The surface that the binder covered combined a helical face, bearing aromatic and aliphatic side chains and a glutamate, with neighbouring strands that presented hydrophobic groups among arginines. It belonged to a DNA-binding transcriptional regulator of the PadR family from Actinomycetes, and the binder was a nanobody of 116 residues.

Target sequence: MRNGELREPVFWILTSLAGGRQHGYAIIQAAAELSDGRATIAVTTLYASLERLEQDGLVRGDGDEVVGGRLRRYFAITPDGEQRLADEAARLDTKLRVLRARLGHRPAGAAGGAA

Starting nanobody sequence: EVQLVESGGGLVQPGRSLTLSCAASGFTIRFLAMGWYRQAPGKQRELVAAIVLRSTWYADSVKGRFTISRDNAKNSIYLQMNSLRPEDTALYYCAAILFDPSKDYWGQGTQVTVSS

The predicted pose of the binder on its target:
């Protein structure tokens, strides 16, 4: 809970769950796909993050099933989790807009466009 | 070195109770999915009970009779088995279940035999 900033694993976990409830393996796979391979979340990091997110009311448990002899526990994003992700999206949008303005508005001939 | 060591198996009469223990060393189990599996002769290994964070799951055949628990301070899980039946006879394994099955950690197993 550092000044509204989402750490990268938490950002991709919440983003994965915004598309619908998922079990832990699906969350890790979705994070990797959505981030073009940048977010590789270890199992222990996933479950530590999910524990904190449940404590903060941003994620909840959403059922179990057994597939191939292995437990699949599902998690879902809550309305508070959706709001938290929307807040982060607004923050990132501001950063992107400023960056693009600076890169796209650099004057040709810097002497004429100073300031 | 990573190890899971089961203990507490044995021969018991039907209707009795038994507690299995599984101690982990070389890694911390708190943030892992942990489970008890069993395999009877000639049958496939089956998940009996599992624990993930604070939530537990049980196979229908043992629900109400078996209880899984985790003690993070002792880095161990337990299986309390009550009202044991002959069909509970099996080799019981403790497992740390990772998403890639080839990377699961398994114990050696402890034998439970329920017989008159």

The helical face included target residues Y25, V43, T44, Y47, A48 and E51, and the strands carried D64, V66, R70, L71 and R73. Numbering runs sequentially along each chain and follows no antibody scheme. All structures and binding effects described here were inferred by computation, not observed. Each mutant was made from the best design so far, called the parent, and compared with it.

## Mutant 1: F31G, W57Y and F99L

The first mutant altered an aromatic residue in each binding loop. F31 in CDR1 had rested on target T44, Y47 and A48, and W57 in CDR2 on D64, V66 and L71. F99 in CDR3 had lain among target G24, Y25, I28, V43, L46 and Y47. The variant was predicted to bind far less avidly than the parent. No reliable complex emerged, so the loss could not be traced to any one mutation.

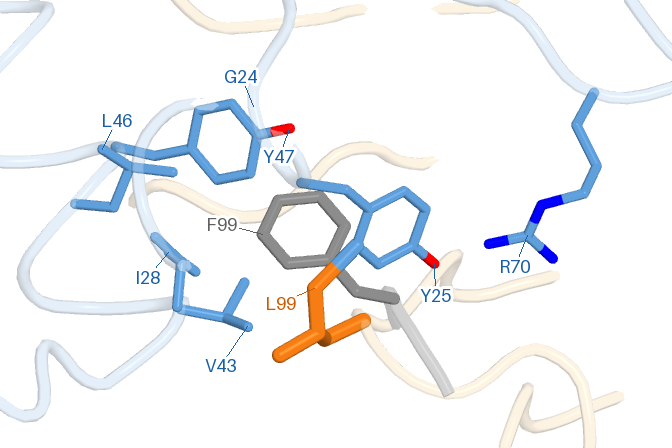
F99L is shown among target Y25, I28, V43 and Y47, with the old side chain gray, the new one orange and target residues blue. Throughout, dashed lines are the polar contacts of just the one model drawn; the description keeps to bonds found in a majority of the models.

## Mutant 2: I97L, F99G and D104N

Within CDR3, I97 had grazed target R70, F99 had occupied the patch around Y25 and V43, and D104 had formed a salt bridge with R70. With I97L, F99G and D104N in place, the binder was expected to underperform the parent badly. It could not be placed on the target with confidence. Removing a ring and a charge together was a plausible cause, though their shares were unknown.

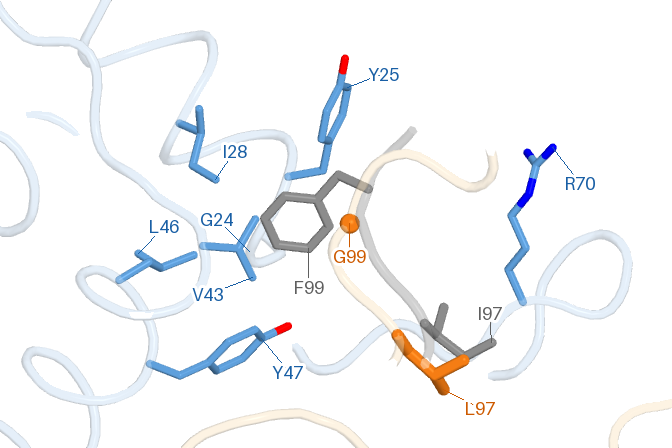
F99G and I97L are shown with target Y25, V43, Y47 and R70.

## Mutant 3: V52L

V52 in CDR2 had leaned on target Y47. The computed consequence of V52L was strengthened binding, and this mutant became the parent. L52 kept Y47, reached target R73 and formed a backbone hydrogen bond with it, while binder L32 gained contact with target V43. The extra carbon probably let one side chain span the helical face and the strands.

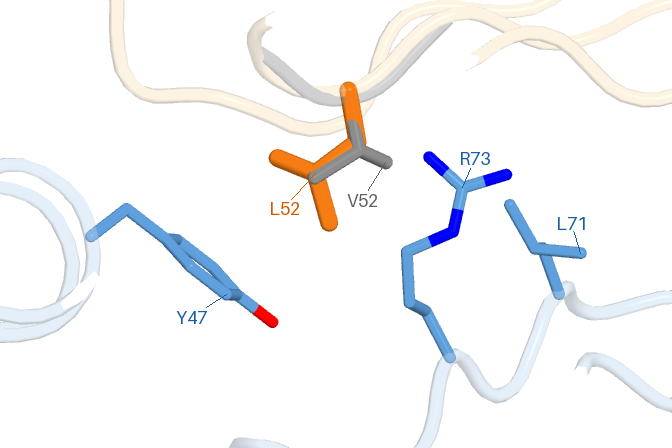
V52L is shown with target Y47, L71 and R73.

## Mutant 4: W57K

The indole of W57 in CDR2 had covered target D64, V66 and L71. With W57K, the modelled complex seemed more loosely bound. Lysine retained V66 and L71 but made no salt bridge to D64, which instead took a hydrogen bond from binder S55. Binder L32, L53 and F99 lost their respective contacts with target V43, E51 and L46. A flexible, charged chain was apparently a poor substitute for a broad ring.

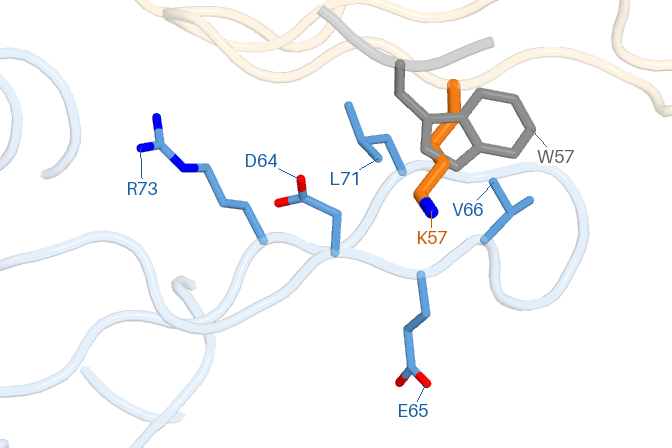
W57K is shown with target D64, V66 and L71.

## Mutant 5: L53H

L53 in CDR2 had lain against target Y47 and E51. The L53H variant's predicted affinity decreased sharply. No dependable arrangement of the two proteins was found, so contacts offered no explanation. The flat, polar imidazole may have fitted poorly where leucine had supplied a nonpolar surface.

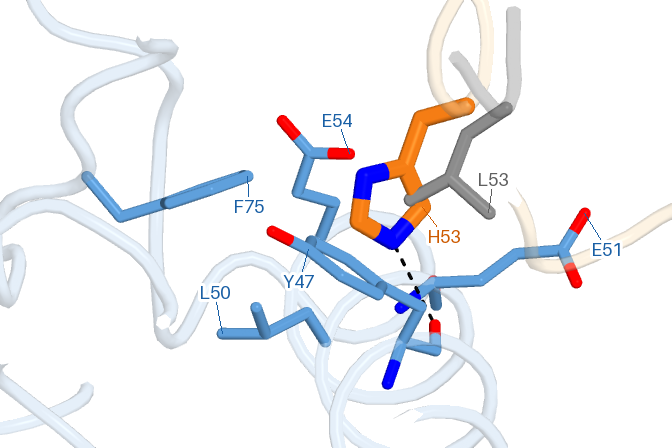
L53H is shown with target Y47, L50, E51 and E54.

## Mutant 6: I97D, L98M and F99P

In CDR3, I97 had only brushed target R70, L98 had made a backbone hydrogen bond to it, and F99 had spread across the helical patch. Together, I97D, L98M and F99P left the nanobody a stronger predicted binder, and all were carried forward.

D97 settled against R70, M98 kept the backbone bond, and P99 touched just Y25 and V43. Framework Y37 of the binder lost its hydrogen bond to the backbone of target G69. An acid near arginine and a loop stiffened by proline may have outweighed the lost contacts, but no mutation was tested alone.

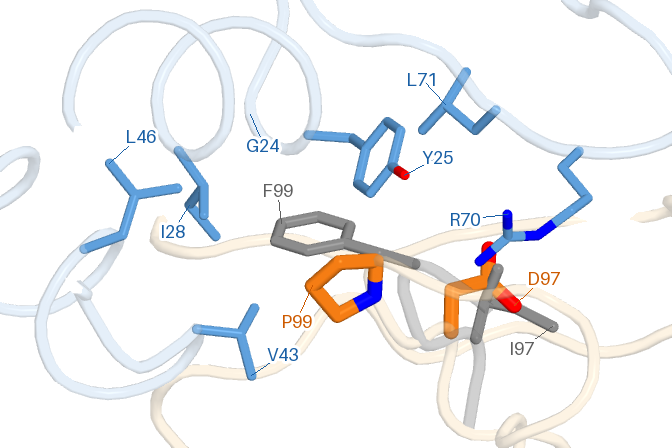
F99P and I97D are shown with target Y25, V43 and R70.

## Mutant 7: F31G

The ring of F31 in CDR1 had contacted target T44, Y47, A48 and E51 in the new parent. The F31G variant was expected to bind much less avidly. Glycine scarcely reached Y47, and the salt bridge from binder R30 to target E51 disappeared. The ring probably both covered the helix and steadied its own loop.

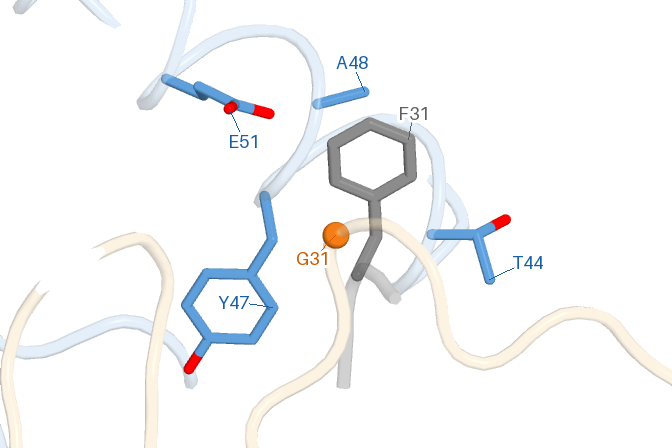
F31G is shown with target T44, Y47, A48 and E51.

## Mutant 8: F31Y

F31Y added a hydroxyl to the same ring, which had bordered target E51. With it in place, the binder roughly matched the parent in predicted binding, and the parent was retained. Y31 still covered target T44, Y47 and A48 and made a hydrogen bond to E51. However, binder R30 lost its salt bridge to E51, and binder S55 its hydrogen bond to target R73. The polar gains and losses appeared to cancel.

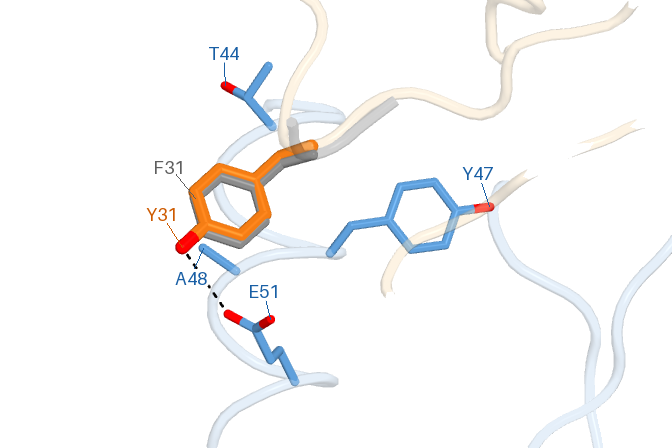
F31Y is shown with target T44, Y47, A48 and E51.

## Mutant 9: D104Q

D104 in CDR3 had paired its negative charge with target R70. The predicted consequence of D104Q was greatly weakened binding. Glutamine still touched R70, and binder P101 gained a backbone hydrogen bond to it, but the salt bridge was gone. Binder L32 also parted from target V43 and T44, and L52 lost its backbone bond to R73. These distant losses suggested that the ion pair helped to position the whole nanobody.

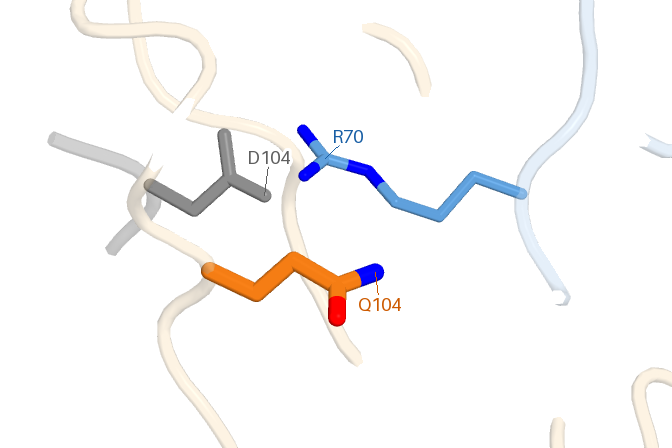
D104Q is shown with target R70.

## Mutant 10: A33I

A33 in CDR1 had made no lasting contact with the target. With A33I, the modelled complex seemed more tightly bound, and the mutation joined the parent. Isoleucine reached both target Y47 and L71, probably filling a hydrophobic gap between helix and strand. That gain seemed to outweigh the contacts lost between binder F31, L53 and S55 and target E51, Y47 and R73, respectively.

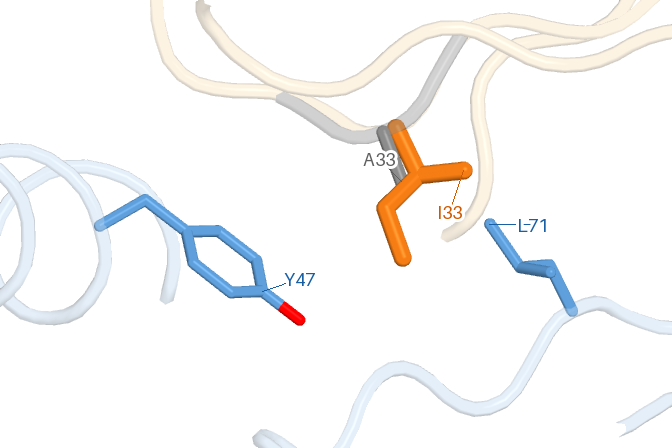
A33I is shown with target Y47 and L71.

## Mutant 11: M98E

M98 in CDR3 had held target R70 through a backbone hydrogen bond. The M98E variant's computed affinity decreased. The bond survived, so the contacts did not explain the result. Another acid beside binder D97, D100 and D104 may have crowded the loop with negative charge without gaining a salt bridge.

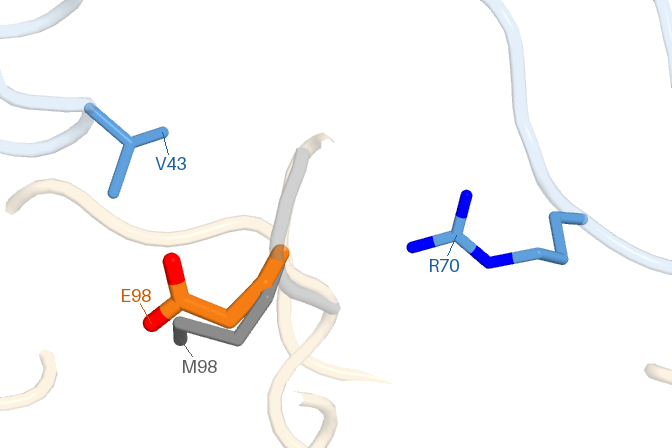
M98E is shown with target V43 and R70.

## Mutant 12: P101Y

P101 in CDR3 had rested against target R70. P101Y left the nanobody a far weaker binder in the prediction. Despite its size, tyrosine found no stable partner on the target. Proline had probably supplied both a compact surface for R70 and a backbone restraint that shaped the loop.

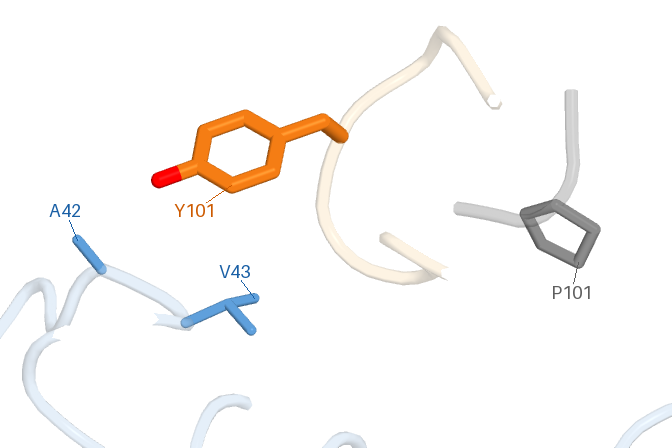
P101Y is shown near target A42 and V43, with the old binder laid onto the new pose.

## Mutant 13: S55W, M98I and D100W

S55 in CDR2 had skimmed target R73. In CDR3, M98 had made its backbone bond to R70, and D100 had lacked a steady partner. The variant carrying S55W, M98I and D100W was predicted to bind far less avidly than the parent.

W55 met target L50, E51, E54, R73 and F75, with a hydrogen bond to E54, and W100 reached Y25. Yet I98 left the target, the R30 salt bridge to target E51 broke, and binder L32 lost V43 and T44. The bulky rings may have won their contacts by displacing the established interface, although the mutations were not separated.

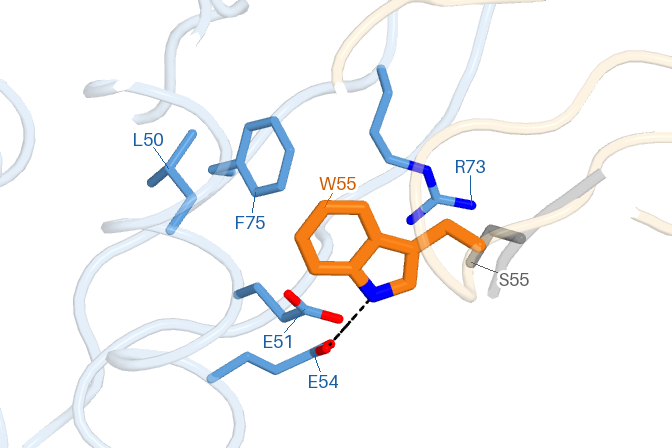
S55W is shown with target L50, E51, E54, R73 and F75.

## Mutant 14: D97I, P99I and P101I

In CDR3, D97 and P101 had both lain against target R70, and P99 against Y25 and V43. With isoleucine at all three positions, the binder was computed to underperform the parent by a wide margin. I97 stayed on R70, but I99 left the helical patch and merely grazed R70, while binder D100 and I101 met Y25. This exchange of partners suggested that the loop had rearranged, perhaps for want of its prolines.

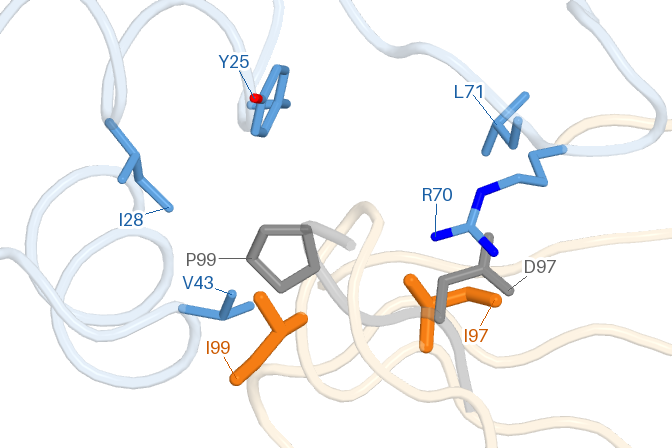
P99I and D97I are shown with target Y25, V43 and R70.

## Mutant 15: I33F

I33 in CDR1 had bridged target Y47 and L71. The expected consequence of I33F was severely weakened binding. The ring contacted L71 and R73 but not Y47, while binder A50 lost L71 and binder L52 lost R73. Phenylalanine seemed too large for the gap and took over surfaces that its neighbours had already covered.

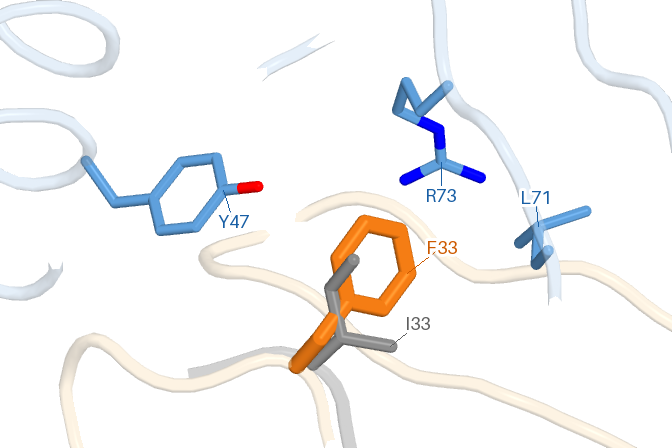
I33F is shown with target Y47, L71 and R73.

## Mutant 16: F31G, I33N and P99L

Binder F31 had covered target T44, Y47 and A48, I33 had touched Y47 and L71, and P99 had met Y25 and V43. With F31G, I33N and P99L, the modelled complex seemed much more loosely bound. G31 hardly reached Y47, and N33 traded hydrophobic contact for a hydrogen bond to the L71 backbone. L99 added target G24 and Y47, but binder M98 lost its bond to R70. F31G had been very costly alone and could have explained much of the decline.

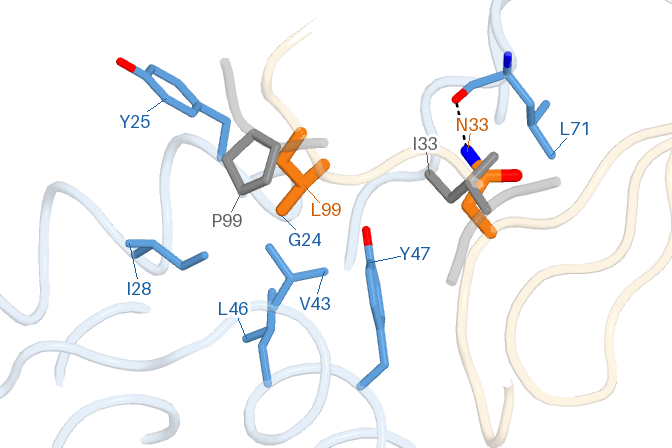
P99L and I33N are shown with target Y25, V43, Y47 and L71.

## Mutant 17: F31S, W57Y and P99L

Binder F31 and P99 had occupied the helical face, while W57 had lain over target D64, V66 and L71. The predicted affinity of the variant with F31S, W57Y and P99L decreased steeply. S31 kept only target T44, and Y57 lost D64. L99 spread over G24, Y25, I28, V43 and Y47 and made a backbone bond to R70, but binder D97 and M98 both released that arginine. Fuller coverage of the patch apparently could not offset the losses, though no single mutation could be blamed.

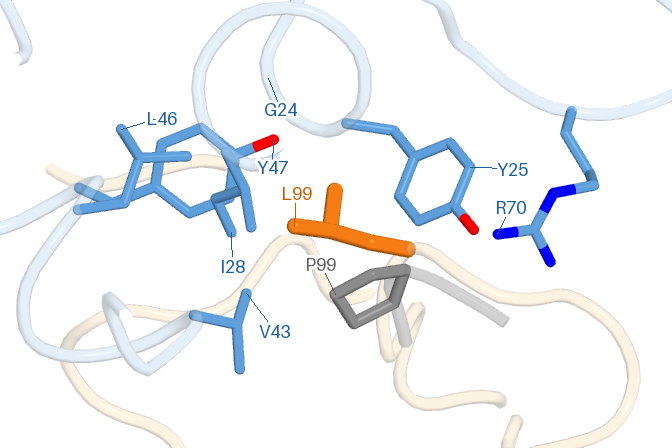
P99L is shown with target Y25, I28, V43, Y47 and R70.

## Mutant 18: I33V

I33V removed one carbon from the CDR1 side chain between target Y47 and L71. It left the nanobody a weaker predicted binder. Valine touched both residues, so the partners alone did not explain the loss. Since alanine and phenylalanine had also fared worse than isoleucine, the gap probably demanded a close match in size and shape.

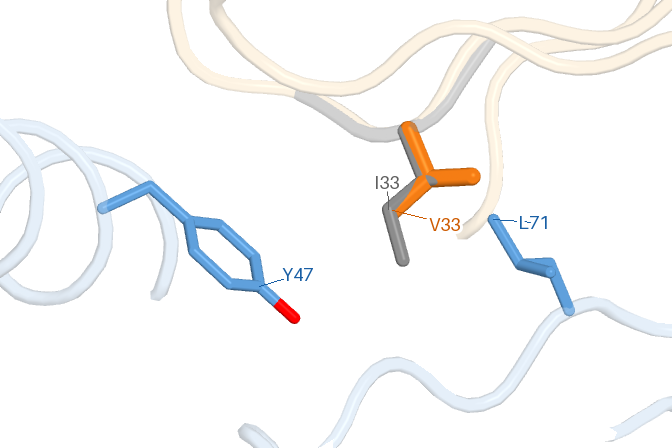
I33V is shown with target Y47 and L71.

## Mutant 19: L32N

L32 in CDR1 had nestled against target V43 and T44. The L32N variant was expected to bind less avidly than the parent. Asparagine made only glancing contact with either residue. Although it branches much like leucine, its polar amide was presumably ill suited to their methyl groups.

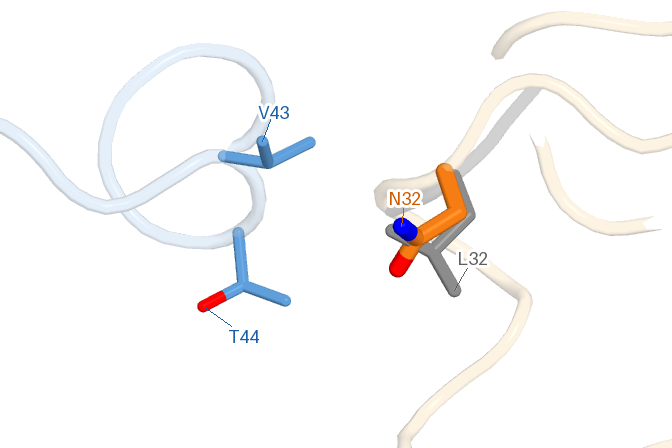
L32N is shown with target V43 and T44.

## The resulting design and the target's preferences

The best design was mutant 10, which carried A33I, V52L, I97D, L98M and F99P. It was predicted to bind far better than the starting nanobody, and its interface was modelled with confidence.

Final sequence: EVQLVESGGGLVQPGRSLTLSCAASGFTIRFLIMGWYRQAPGKQRELVAAILLRSTWYADSVKGRFTISRDNAKNSIYLQMNSLRPEDTALYYCAADMPDPSKDYWGQGTQVTVSS

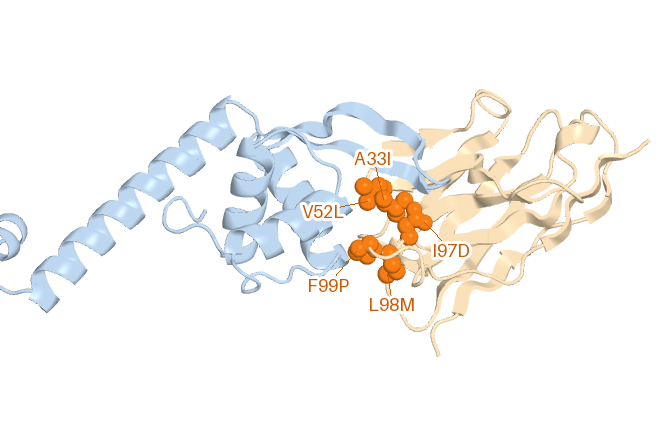
The whole final complex is shown with the target pale blue, the binder pale orange and the side chains that differ from the start as orange spheres.

On the target's helical face, the predictions favored an aromatic ring at binder position 31, either phenylalanine or tyrosine, with leucines at 32 and 53. Binder R30 paired with target E51 nearby. Between helix and strands they favored aliphatic side chains long enough to touch both: isoleucine at 33 for target Y47 and L71, and leucine at 52 for Y47 and R73. Tryptophan at 57 covered the strands, where binder L47 and A50 also met target L71.

Around target R70, the preferred CDR3 offered a salt bridge from D104, a backbone hydrogen bond from M98 and close contact from D97 and P101, with P99 resting on target Y25 and V43. D97, M98 and P99 had earned their places as a group.

The predictions disfavored removing the ring at 31, neutralizing 104, adding an acid at 98, replacing proline at 101, putting polar side chains at 32, 53 or 57, and making 33 larger or smaller. Added bulk was favored where it filled a gap, and disfavored where its new contacts came at the expense of the grip on target R70 or L71.